Interviewer: What stands out on this target is a phenylalanine at the end of a short helix, a large aromatic ring beside a loop. The target is the nonstructural protein from a Microviridae species, and the binder is a 93-residue minibinder. These are the sequences.
Target: MQKSVYAVYDCKAQIFGNPFFALNDGVALRDFSTAATDPASTISQHPVDFSLFKIGMYDDFKGQLMPLEANINLGLASQFTQGELNVS
Starting binder: MSFEELIEEELDAERRKFAERDNEDVVEVFIEFLRERARKAVEAGDEGAFEELLERQLADLERAQRRHPSPTLRLYIRILRELLELIRRYRRQ

Backbone model:
Amino acid sequence: MQKSVYAVYDCKAQIFGNPFFALNDGVALRDFSTAATDPASTISQHPVDFSLFKIGMYDDFKGQLMPLEANINLGLASQFTQGELNVS
Amino acid sequence: MSFEELIEEELDAERRKFAERDNEDVVEVFIEFLRERARKAVEAGDEGAFEELLERQLADLERAQRRHPSPTLRLYIRILRELLELIRRYRRQ
């Protein structure tokens, strides 16, 4: 079975964070969007600097990690920031 | 037609364009975020805040697309441009 591999890129530090698995691209992006709004996360403090990338596949039958031909930018943290809307 | 109904219809149309396509999952995540922000702007009586949010997001995404181009970012940019055009036409009526 193949699993998708993701990592968050910090464009200021020019480095990818630790890779992680997710069920699919939508789950990975939803989790990323949650971090973008979590004030405890570094991502939410500098949302224009962090993007979610799909970087590879993992085959758990062969034990093989397979990079994509090119990393795929799935989204930017600032596209999920809440803004200041007064709802009360 | 109300502002919220206008945005809902456009977002539903965008979702239908990508049903059963490679980018469907990620487009759905962004569409649901935009739907919620539009709803909150209507509840607050501040539809201009939603327009300003979209303009900021579009500028950020255009910069990100220049740094690391992707088909997915291009789809987000197109959605935002179509929404902003729709909102501007609505306000002229």
């Amino acid at each position: 079975m193949q699993k998708s591999v993701y990592a968050v890129y910090d464009c200021k530090a020019q480095i990818f964070g630790n890779p992680f698995f997710a069920l699919n691209d939508g789950v990975a992006l939803r989790d990323f969007s949650t971090a973008a709004t979590d004030p405890a996360s570094t991502i939410s403090q500098h949302p224009v600097d962090f993007s979610l990338f799909k970087i590879g596949m993992y085959d758990d039958f062969k034990g093989q990690l397979m990079p994509l031909e090119a990393n795929i930018n799935l989204g930017l943290a600032s596209q999920f920031t809440q803004g200041e809307l007064n709802v009360s | 037609m109300s502002f919220e109904e206008l945005i809902e219809e456009e977002l539903d149309a965008e979702r239908r364009k990508f049903a059963e396509r490679d980018n469907e999952d990620v487009v759905e995540v962004f569409i649901e975020f935009l739907r919620e922000r539009a709803r909150k702007a209507v509840e607050a009586g501040d539809e201009g805040a939603f327009e300003e949010l979209l303009e900021r997001q579009l500028a950020d995404l255009e910069r990100a697309q220049r740094r690391h181009p992707s088909p997915t970012l291009r789809l987000y940019i197109r959605i935002l441009r179509e929404l902003l055009e729709l909102i501007r036409r609505y306000r002229r009526q």

Designer: That ring is the target's Phe80. Around it lie a strand from Ile72 to Leu76, a loop from Thr81 to Val87, and a second helix carrying Asp25, Gly26, Leu29 and Arg30. The binder covers this site with its helices 2, 3 and 4 and the loop before helix 4. Everything we discuss, structures and outcomes alike, is computed by a structural model; it is likely, but nobody has verified it by measurement.

Interviewer: The first round makes three mutations, Gln57His and Leu61Gln on helix 3 and Leu73Asn on helix 4. Tighter, looser, or same binding?

Designer: In the starting design, Gln57 hydrogen-bonds to the backbone of the target's Gln79 and rests on that residue, Leu61 also touches Gln79, and Leu73 touches the target's Asn73. The prediction is much looser, so the start remains the best design so far. The model can't place the new side chains reliably, so there are no new contacts to read. Two greasy leucines become polar together, which may be part of the cost, but the round can't separate the three.

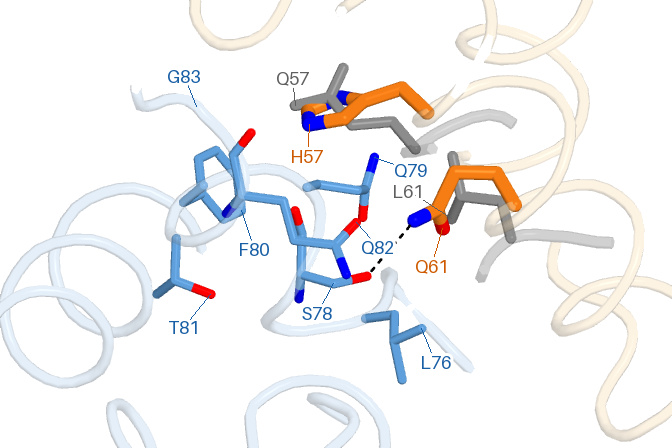
Gln57His and Leu61Gln on the binder, old side chains gray and new ones orange, with the target's Leu76, Ser78, Gln79, Phe80, Thr81, Gln82 and Gly83 in blue. Here and below, any dashes link polar atoms that lie close in one sampled model; the text counts only contacts that most of the models share.

Interviewer: Next, a single mutation on helix 2, Arg37Asp. Which direction does binding move?

Designer: Arg37 lies against the target's Gln82 and Leu85. Predicted binding stays flat, and the start is kept. Asp37 only grazes those two residues, while the binder's Lys40 picks up a hydrogen bond to Gln82 and contact with Leu85. Those gains may offset what the shorter aspartate gives up.

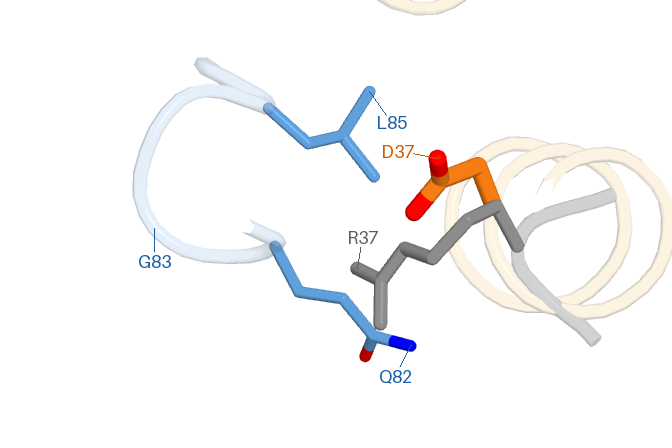
Arg37Asp on the binder, with the target's Gln82, Gly83 and Leu85.

Interviewer: Now Phe33Tyr on helix 2, with Gln57Leu and Ala64Leu on helix 3. Does the set favour binding or disfavour it?

Designer: Phe33 sits on the target's Phe80, Gln57 has its hydrogen bond to the Gln79 backbone, and Ala64 touches the target's Leu76. The model strongly disfavours the set, and the start stays in place. Again the interface can't be placed with confidence. Leucine can't replace glutamine's side-chain hydrogen bond, a plausible contributor, though the other two mutations may matter as much.

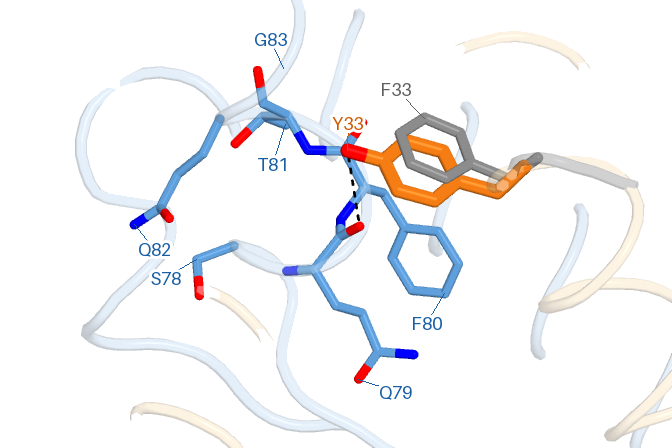
Phe33Tyr on the binder, with the target's Ser78, Gln79, Phe80, Thr81, Gln82 and Gly83.

Interviewer: The same helix 2 position gets a charge in this round: Phe33Lys, with Ala49Gly and Glu52Arg on helix 3. Your verdict?

Designer: Phe33 covers Phe80, Ala49 only brushes the target's Leu85, and Glu52 has no steady contact. The prediction is tighter, and all three mutations are carried forward. Lys33 still lies on Phe80, while Gly49 and Arg52 touch nothing steadily. Nearby, the binder's Arg37 gains hydrogen bonds to the backbones of Phe80 and Thr81, and Leu53 reaches Gln82, though Val29 and Phe30 lose Phe80. Those new bonds may help, but no single mutation can claim the gain.

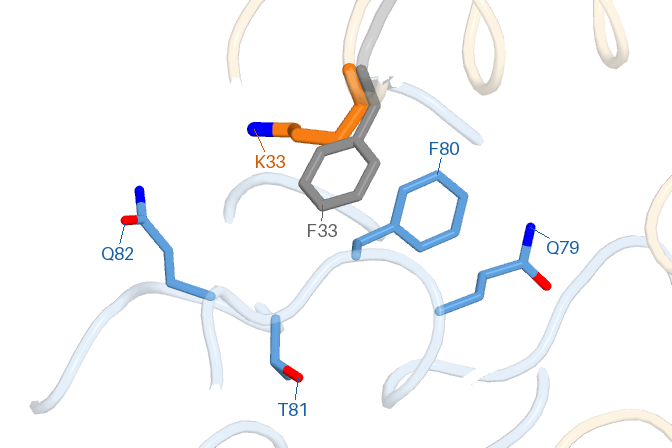
Phe33Lys on the binder, with the target's Gln79, Phe80, Thr81 and Gln82.

Interviewer: From that new best, Leu53Gln and Asp60Arg on helix 3 and Thr72Ile on helix 4. Which way does binding go?

Designer: Leu53 touches Gln82, Asp60 hydrogen-bonds to the target's Ser78, and Thr72 lies on the target's Leu74. Binding is predicted to go nowhere, so none of the three is kept. Gln53 now hydrogen-bonds to the backbones of Gly83 and Glu84, Arg60 trades Ser78 for Val48 and Gln82, and Ile72 keeps Leu74. Contacts are exchanged rather than simply added, which fits a flat result.

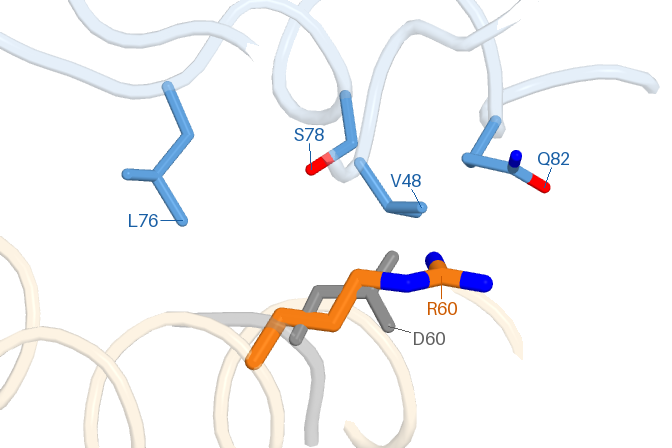
Asp60Arg on the binder, with the target's Val48, Leu76, Ser78 and Gln82.

Interviewer: Position 72 again, this time alone: Thr72Pro. Does it favour binding?

Designer: Thr72, near the start of helix 4, touches Leu74. The model favours the change, and Pro72 joins the best design so far. It lies on both Ile72 and Leu74 of the target, and the binder's Val29 regains Phe80. Isoleucine is greasy too and brought no gain within its trio, so proline's rigidity may count as well as its apolar surface.

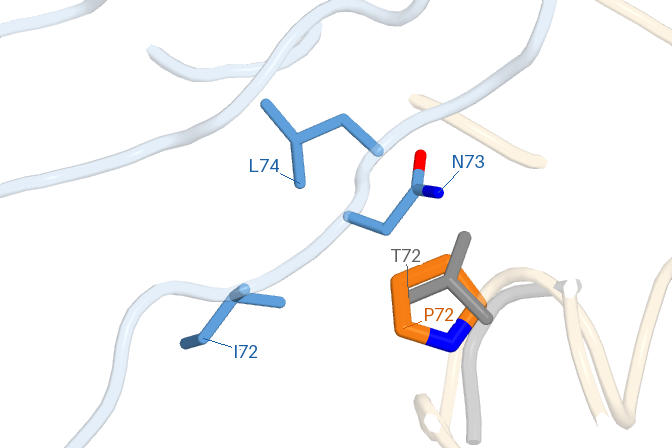
Thr72Pro on the binder, with the target's Ile72, Asn73 and Leu74.

Interviewer: Three mutations on helix 2 now: Val29Gln, Lys40Asn and Ala41Leu. Tighter, looser, or same?

Designer: Val29 nestles among the target's Gly26, Leu29, Arg30 and Phe80. Lys40 grazes Gln82 and Leu85, and Ala41 grazes Leu85. The prediction is looser, and the set is dropped. Gln29 hydrogen-bonds to the backbones of Gly26 and Arg30 but keeps only Leu29 as a packing partner. Asn40 touches nothing steadily, while Leu41 does settle on Leu85. The binder's Asp25 also loses its hydrogen bond to the Gly26 backbone. Putting a polar side chain in Val29's greasy spot may be costly, though three changes arrive together.

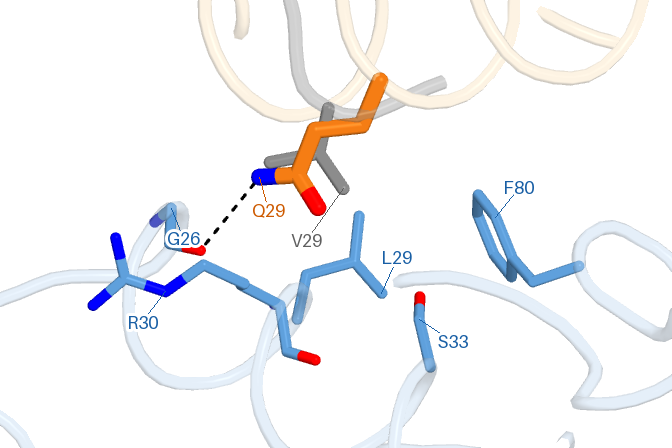
Val29Gln on the binder, with the target's Gly26, Leu29, Arg30, Ser33 and Phe80.

Interviewer: Then Lys40His on helix 2, Asp46Ser in the loop after it, and Leu73Phe on helix 4. Which direction?

Designer: Lys40 is still only grazing Gln82 and Leu85, Asp46 hydrogen-bonds to the backbone of the target's Asn86, and Leu73 touches Asn73. Predicted binding holds level, and the best design so far is unchanged. His40 and Ser46 have no steady contact, whereas Phe73 spreads over Asn73, Gly75 and Leu76. The larger ring may compensate for contacts lost elsewhere, including Val29's with Phe80.

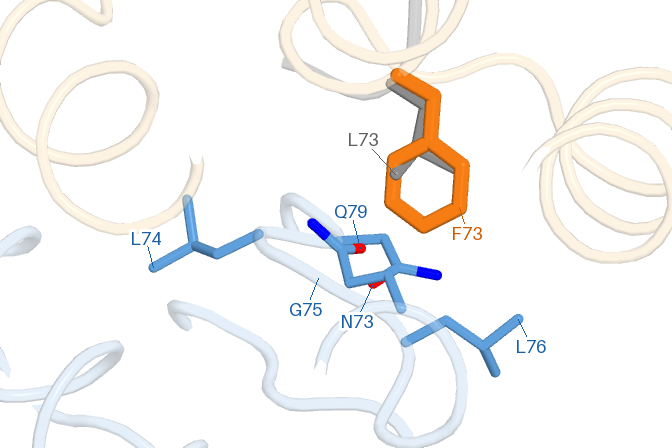
Leu73Phe on the binder, with the target's Asn73, Leu74, Gly75, Leu76 and Gln79.

Interviewer: A single mutation on helix 3, Leu61Ala. Favoured or disfavoured?

Designer: Leu61 covers Leu76 and Gln79. The model disfavours the change, and Leu61 stays. Ala61 merely grazes Leu76, and the binder's Tyr76 loses both its contact with Leu74 and its hydrogen bond to that residue's backbone. The likely reason is size: alanine is too small to fill leucine's place.

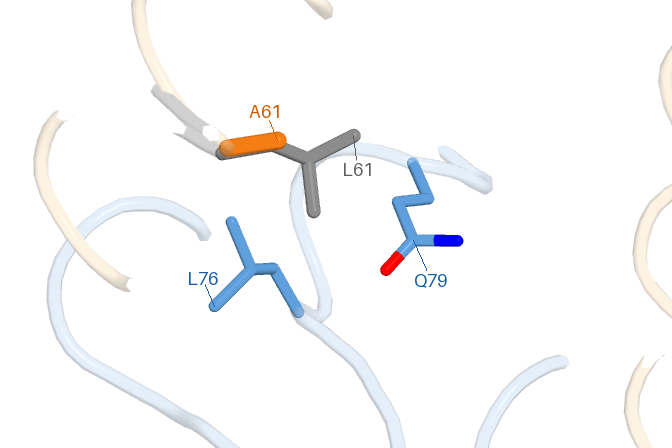
Leu61Ala on the binder, with the target's Leu76 and Gln79.

Interviewer: Arg37Asp returns, joined by Ile7Val on helix 1 and Lys40Met on helix 2. Verdict?

Designer: Arg37 now hydrogen-bonds to the backbones of Phe80 and Thr81 and lies on Phe80. Lys40 grazes Gln82 and Leu85, and Ile7 is away from the target. Tighter, by prediction, and all three are carried forward. Asp37 only skims Gln82 and Leu85, and Val7 touches nothing, but Met40 settles on Gln82 and Val87. Leu53 and Arg52 also reach Glu84. Methionine's greasy length may help, yet the round doesn't isolate it.

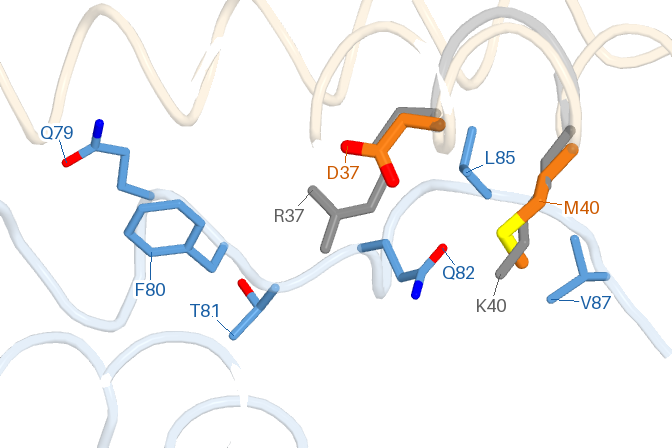
Arg37Asp and Lys40Met on the binder, with the target's Gln79, Phe80, Thr81, Gln82, Leu85 and Val87.

Interviewer: On that design, Lys33Arg on helix 2, with Arg52Tyr and Leu53Phe on helix 3. Where does binding move?

Designer: Lys33 lies on Phe80, Arg52 on Glu84, and Leu53 on Gln82, Glu84 and Leu85. Binding is predicted to move sharply downward, and the set is rejected. Arg33 keeps Phe80, but Tyr52 has no steady contact and Phe53 retains only Gln82. Met40 loses both its partners too. Losing arginine's positive charge beside Glu84 may contribute, though the blame can't be divided.

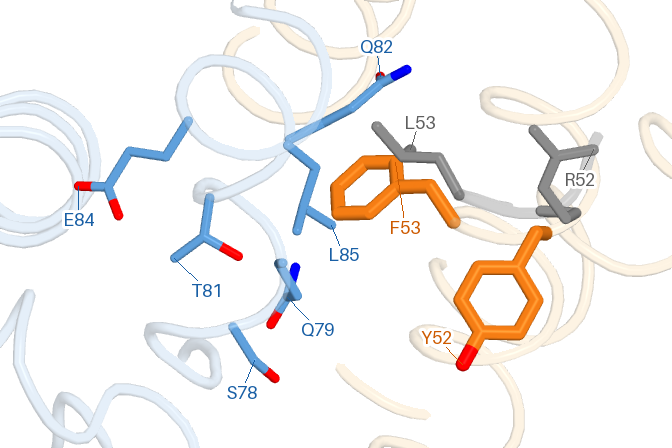
Leu53Phe and Arg52Tyr on the binder, with the target's Ser78, Gln79, Thr81, Gln82, Glu84 and Leu85.

Interviewer: What about Met40Arg on helix 2, Ala59Arg on helix 3 and Leu73Ile on helix 4? Do they favour binding?

Designer: Met40 touches Gln82 and Val87, Ala59 touches nothing steadily, and Leu73 touches Asn73. Neither favoured nor disfavoured, the model suggests, so the best design so far stands. Arg40 gives up Val87 but hydrogen-bonds to Gln82, Arg59 stays free of the target, and Ile73 adds Gly75. A polar contact may be standing in for a greasy one at position 40.

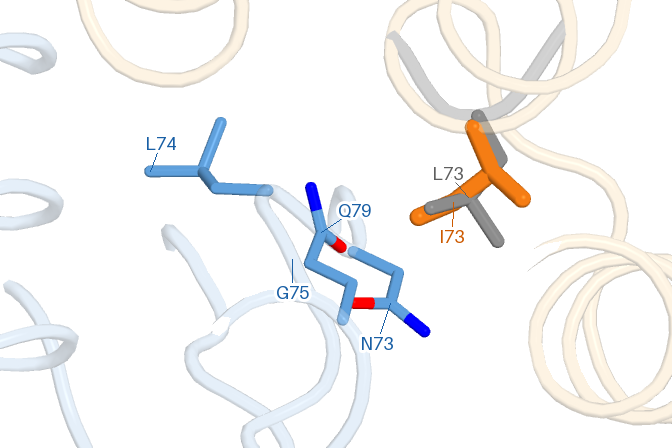
Leu73Ile on the binder, with the target's Asn73, Leu74, Gly75 and Gln79.

Interviewer: Position 29 on its own now: Val29Ser. Tighter, looser, or same?

Designer: Val29 touches Gly26, Leu29, Arg30 and Phe80. The prediction is much looser, and valine is retained. Ser29 keeps only Leu29, and the binder's Asp25 loses its hydrogen bond to the Gly26 backbone. Serine is smaller and polar, so it probably can't replace valine's greasy contact.

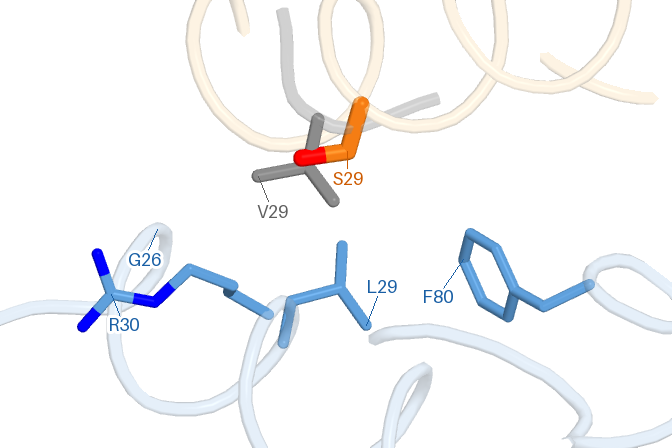
Val29Ser on the binder, with the target's Gly26, Leu29, Arg30 and Phe80.

Interviewer: Next come Phe30Met on helix 2, Asp46Asn in the loop, and Leu73Ile once more. Which direction?

Designer: Phe30 lies on Gln79, Asp46 touches Asn86 and hydrogen-bonds to its backbone, and Leu73 rests on Asn73. No predicted movement either way, and nothing is kept. Met30 only brushes Gln79, Asn46 switches to the Glu84 backbone and Val87, and Ile73 keeps Asn73. Lys33 gains a hydrogen bond to the Phe80 backbone, which may help balance the losses.

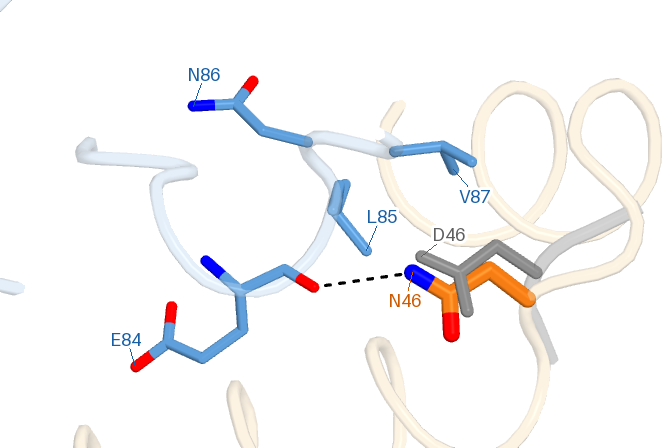
Asp46Asn on the binder, with the target's Glu84, Leu85, Asn86 and Val87.

Interviewer: Then Asn23Val in the loop before helix 2, Phe30Tyr on helix 2 and Leu61Asn on helix 3. Favoured or disfavoured?

Designer: Asn23 has no steady contact, Phe30 lies on Gln79, and Leu61 covers Leu76 and Gln79. The model strongly disfavours this set, and the best design so far is unchanged. Val23 touches nothing. Tyr30 moves to Leu29 and hydrogen-bonds to the Leu74 backbone, but Asn61 only skims its old partners. A polar side chain in Leu61's greasy place is a likely part of the loss, though not a proven sole cause.

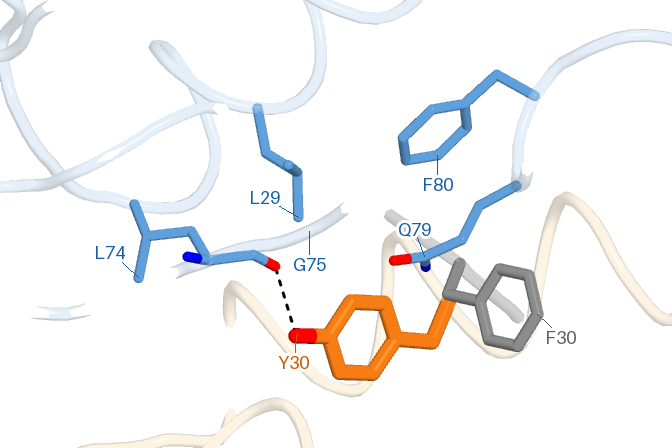
Phe30Tyr on the binder, with the target's Leu29, Leu74, Gly75, Gln79 and Phe80.

Interviewer: Now Asp25Asn on helix 2, with Leu53Met and Arg56Lys on helix 3. Verdict?

Designer: Asp25 hydrogen-bonds to the Gly26 backbone, despite sitting near the target's own Asp25. Leu53 touches Gln82, Glu84 and Leu85. Arg56 hydrogen-bonds to Thr81 and to the backbones of Ser78 and Thr81, and forms a salt bridge with Glu84. Much looser, the model predicts, so all three originals stay. Asn25 keeps only Gly26, Met53 only Leu85, and Lys56 just grazes Val48 and Glu84. Lysine has the charge but fewer ways to hydrogen-bond than arginine, a probable factor among three.

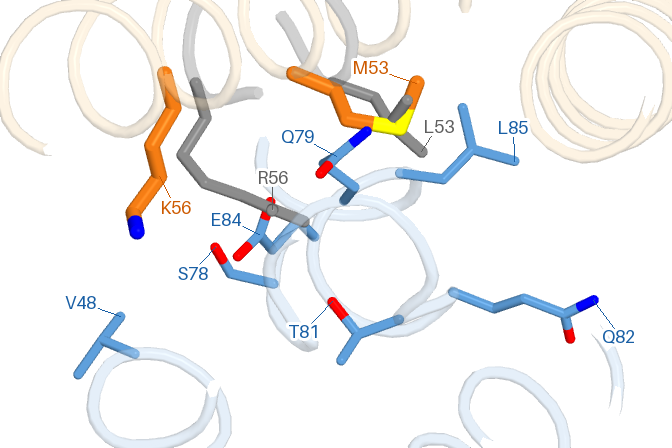
Arg56Lys and Leu53Met on the binder, with the target's Val48, Ser78, Gln79, Thr81, Gln82, Glu84 and Leu85.

Interviewer: And Val26Glu, alone on helix 2. Which way does binding move?

Designer: Val26 touches the target's Asp25 and Leu29. Downward, by prediction, and valine stays. Glu26 reaches Leu29 and Leu74, but its negative charge sits near Asp25, which is also negative. That repulsion is the likely reason.

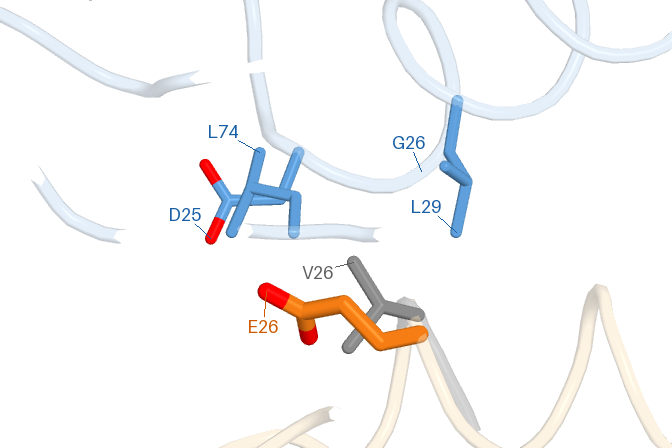
Val26Glu on the binder, with the target's Asp25, Gly26, Leu29 and Leu74.

Interviewer: So which design finishes as the overall best?

Designer: The one that took in Ile7Val, Arg37Asp and Lys40Met. It also carries Phe33Lys, Ala49Gly, Glu52Arg and Thr72Pro, and it is predicted to bind far better than the start.
Final binder: MSFEELVEEELDAERRKFAERDNEDVVEVFIEKLREDARMAVEAGDEGGFERLLERQLADLERAQRRHPSPPLRLYIRILRELLELIRRYRRQ

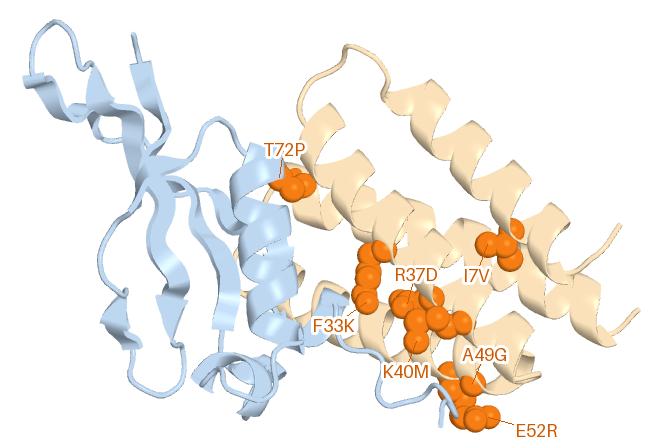
The whole final complex, target pale blue and binder pale orange, with the side chains that differ from the start as orange spheres.

Interviewer: What does this target want from a binder, then?

Designer: The predictions favor greasy side chains of the right size at two binder positions above all. Val29 fits among Gly26, Leu29, Arg30 and Phe80, and serine alone there costs a lot. Leu61 covers Leu76 and Gln79, and alanine alone weakens it; the polar replacements at both positions also appear only in losing sets. At position 26, keep valine and avoid adding negative charge near the target's Asp25. At position 72, proline against Ile72 and Leu74 is the one gain that a single mutation isolates.

Other advice is less certain, because the changes came in groups. Keeping Arg56 for Thr81 and Glu84, and Gln57 for the Gln79 backbone, looks prudent, since every set that replaced either did much worse. Leu53 is best left alone too: glutamine was tolerated in one set, but phenylalanine and methionine sat in badly losing ones. Lysine at 33 belongs to a winning set, while tyrosine and arginine there belong to losing ones, and the contacts don't explain why.

Some positions look forgiving. Position 37 accepts aspartate, position 73 accepts isoleucine or phenylalanine, and position 46 accepts serine or asparagine, at least in the company tested. At position 40, methionine came with a gain, and arginine held level with it. The safest course is to protect the greasy centre and the hydrogen bonds around Gln79 and Thr81, and to explore at the edges.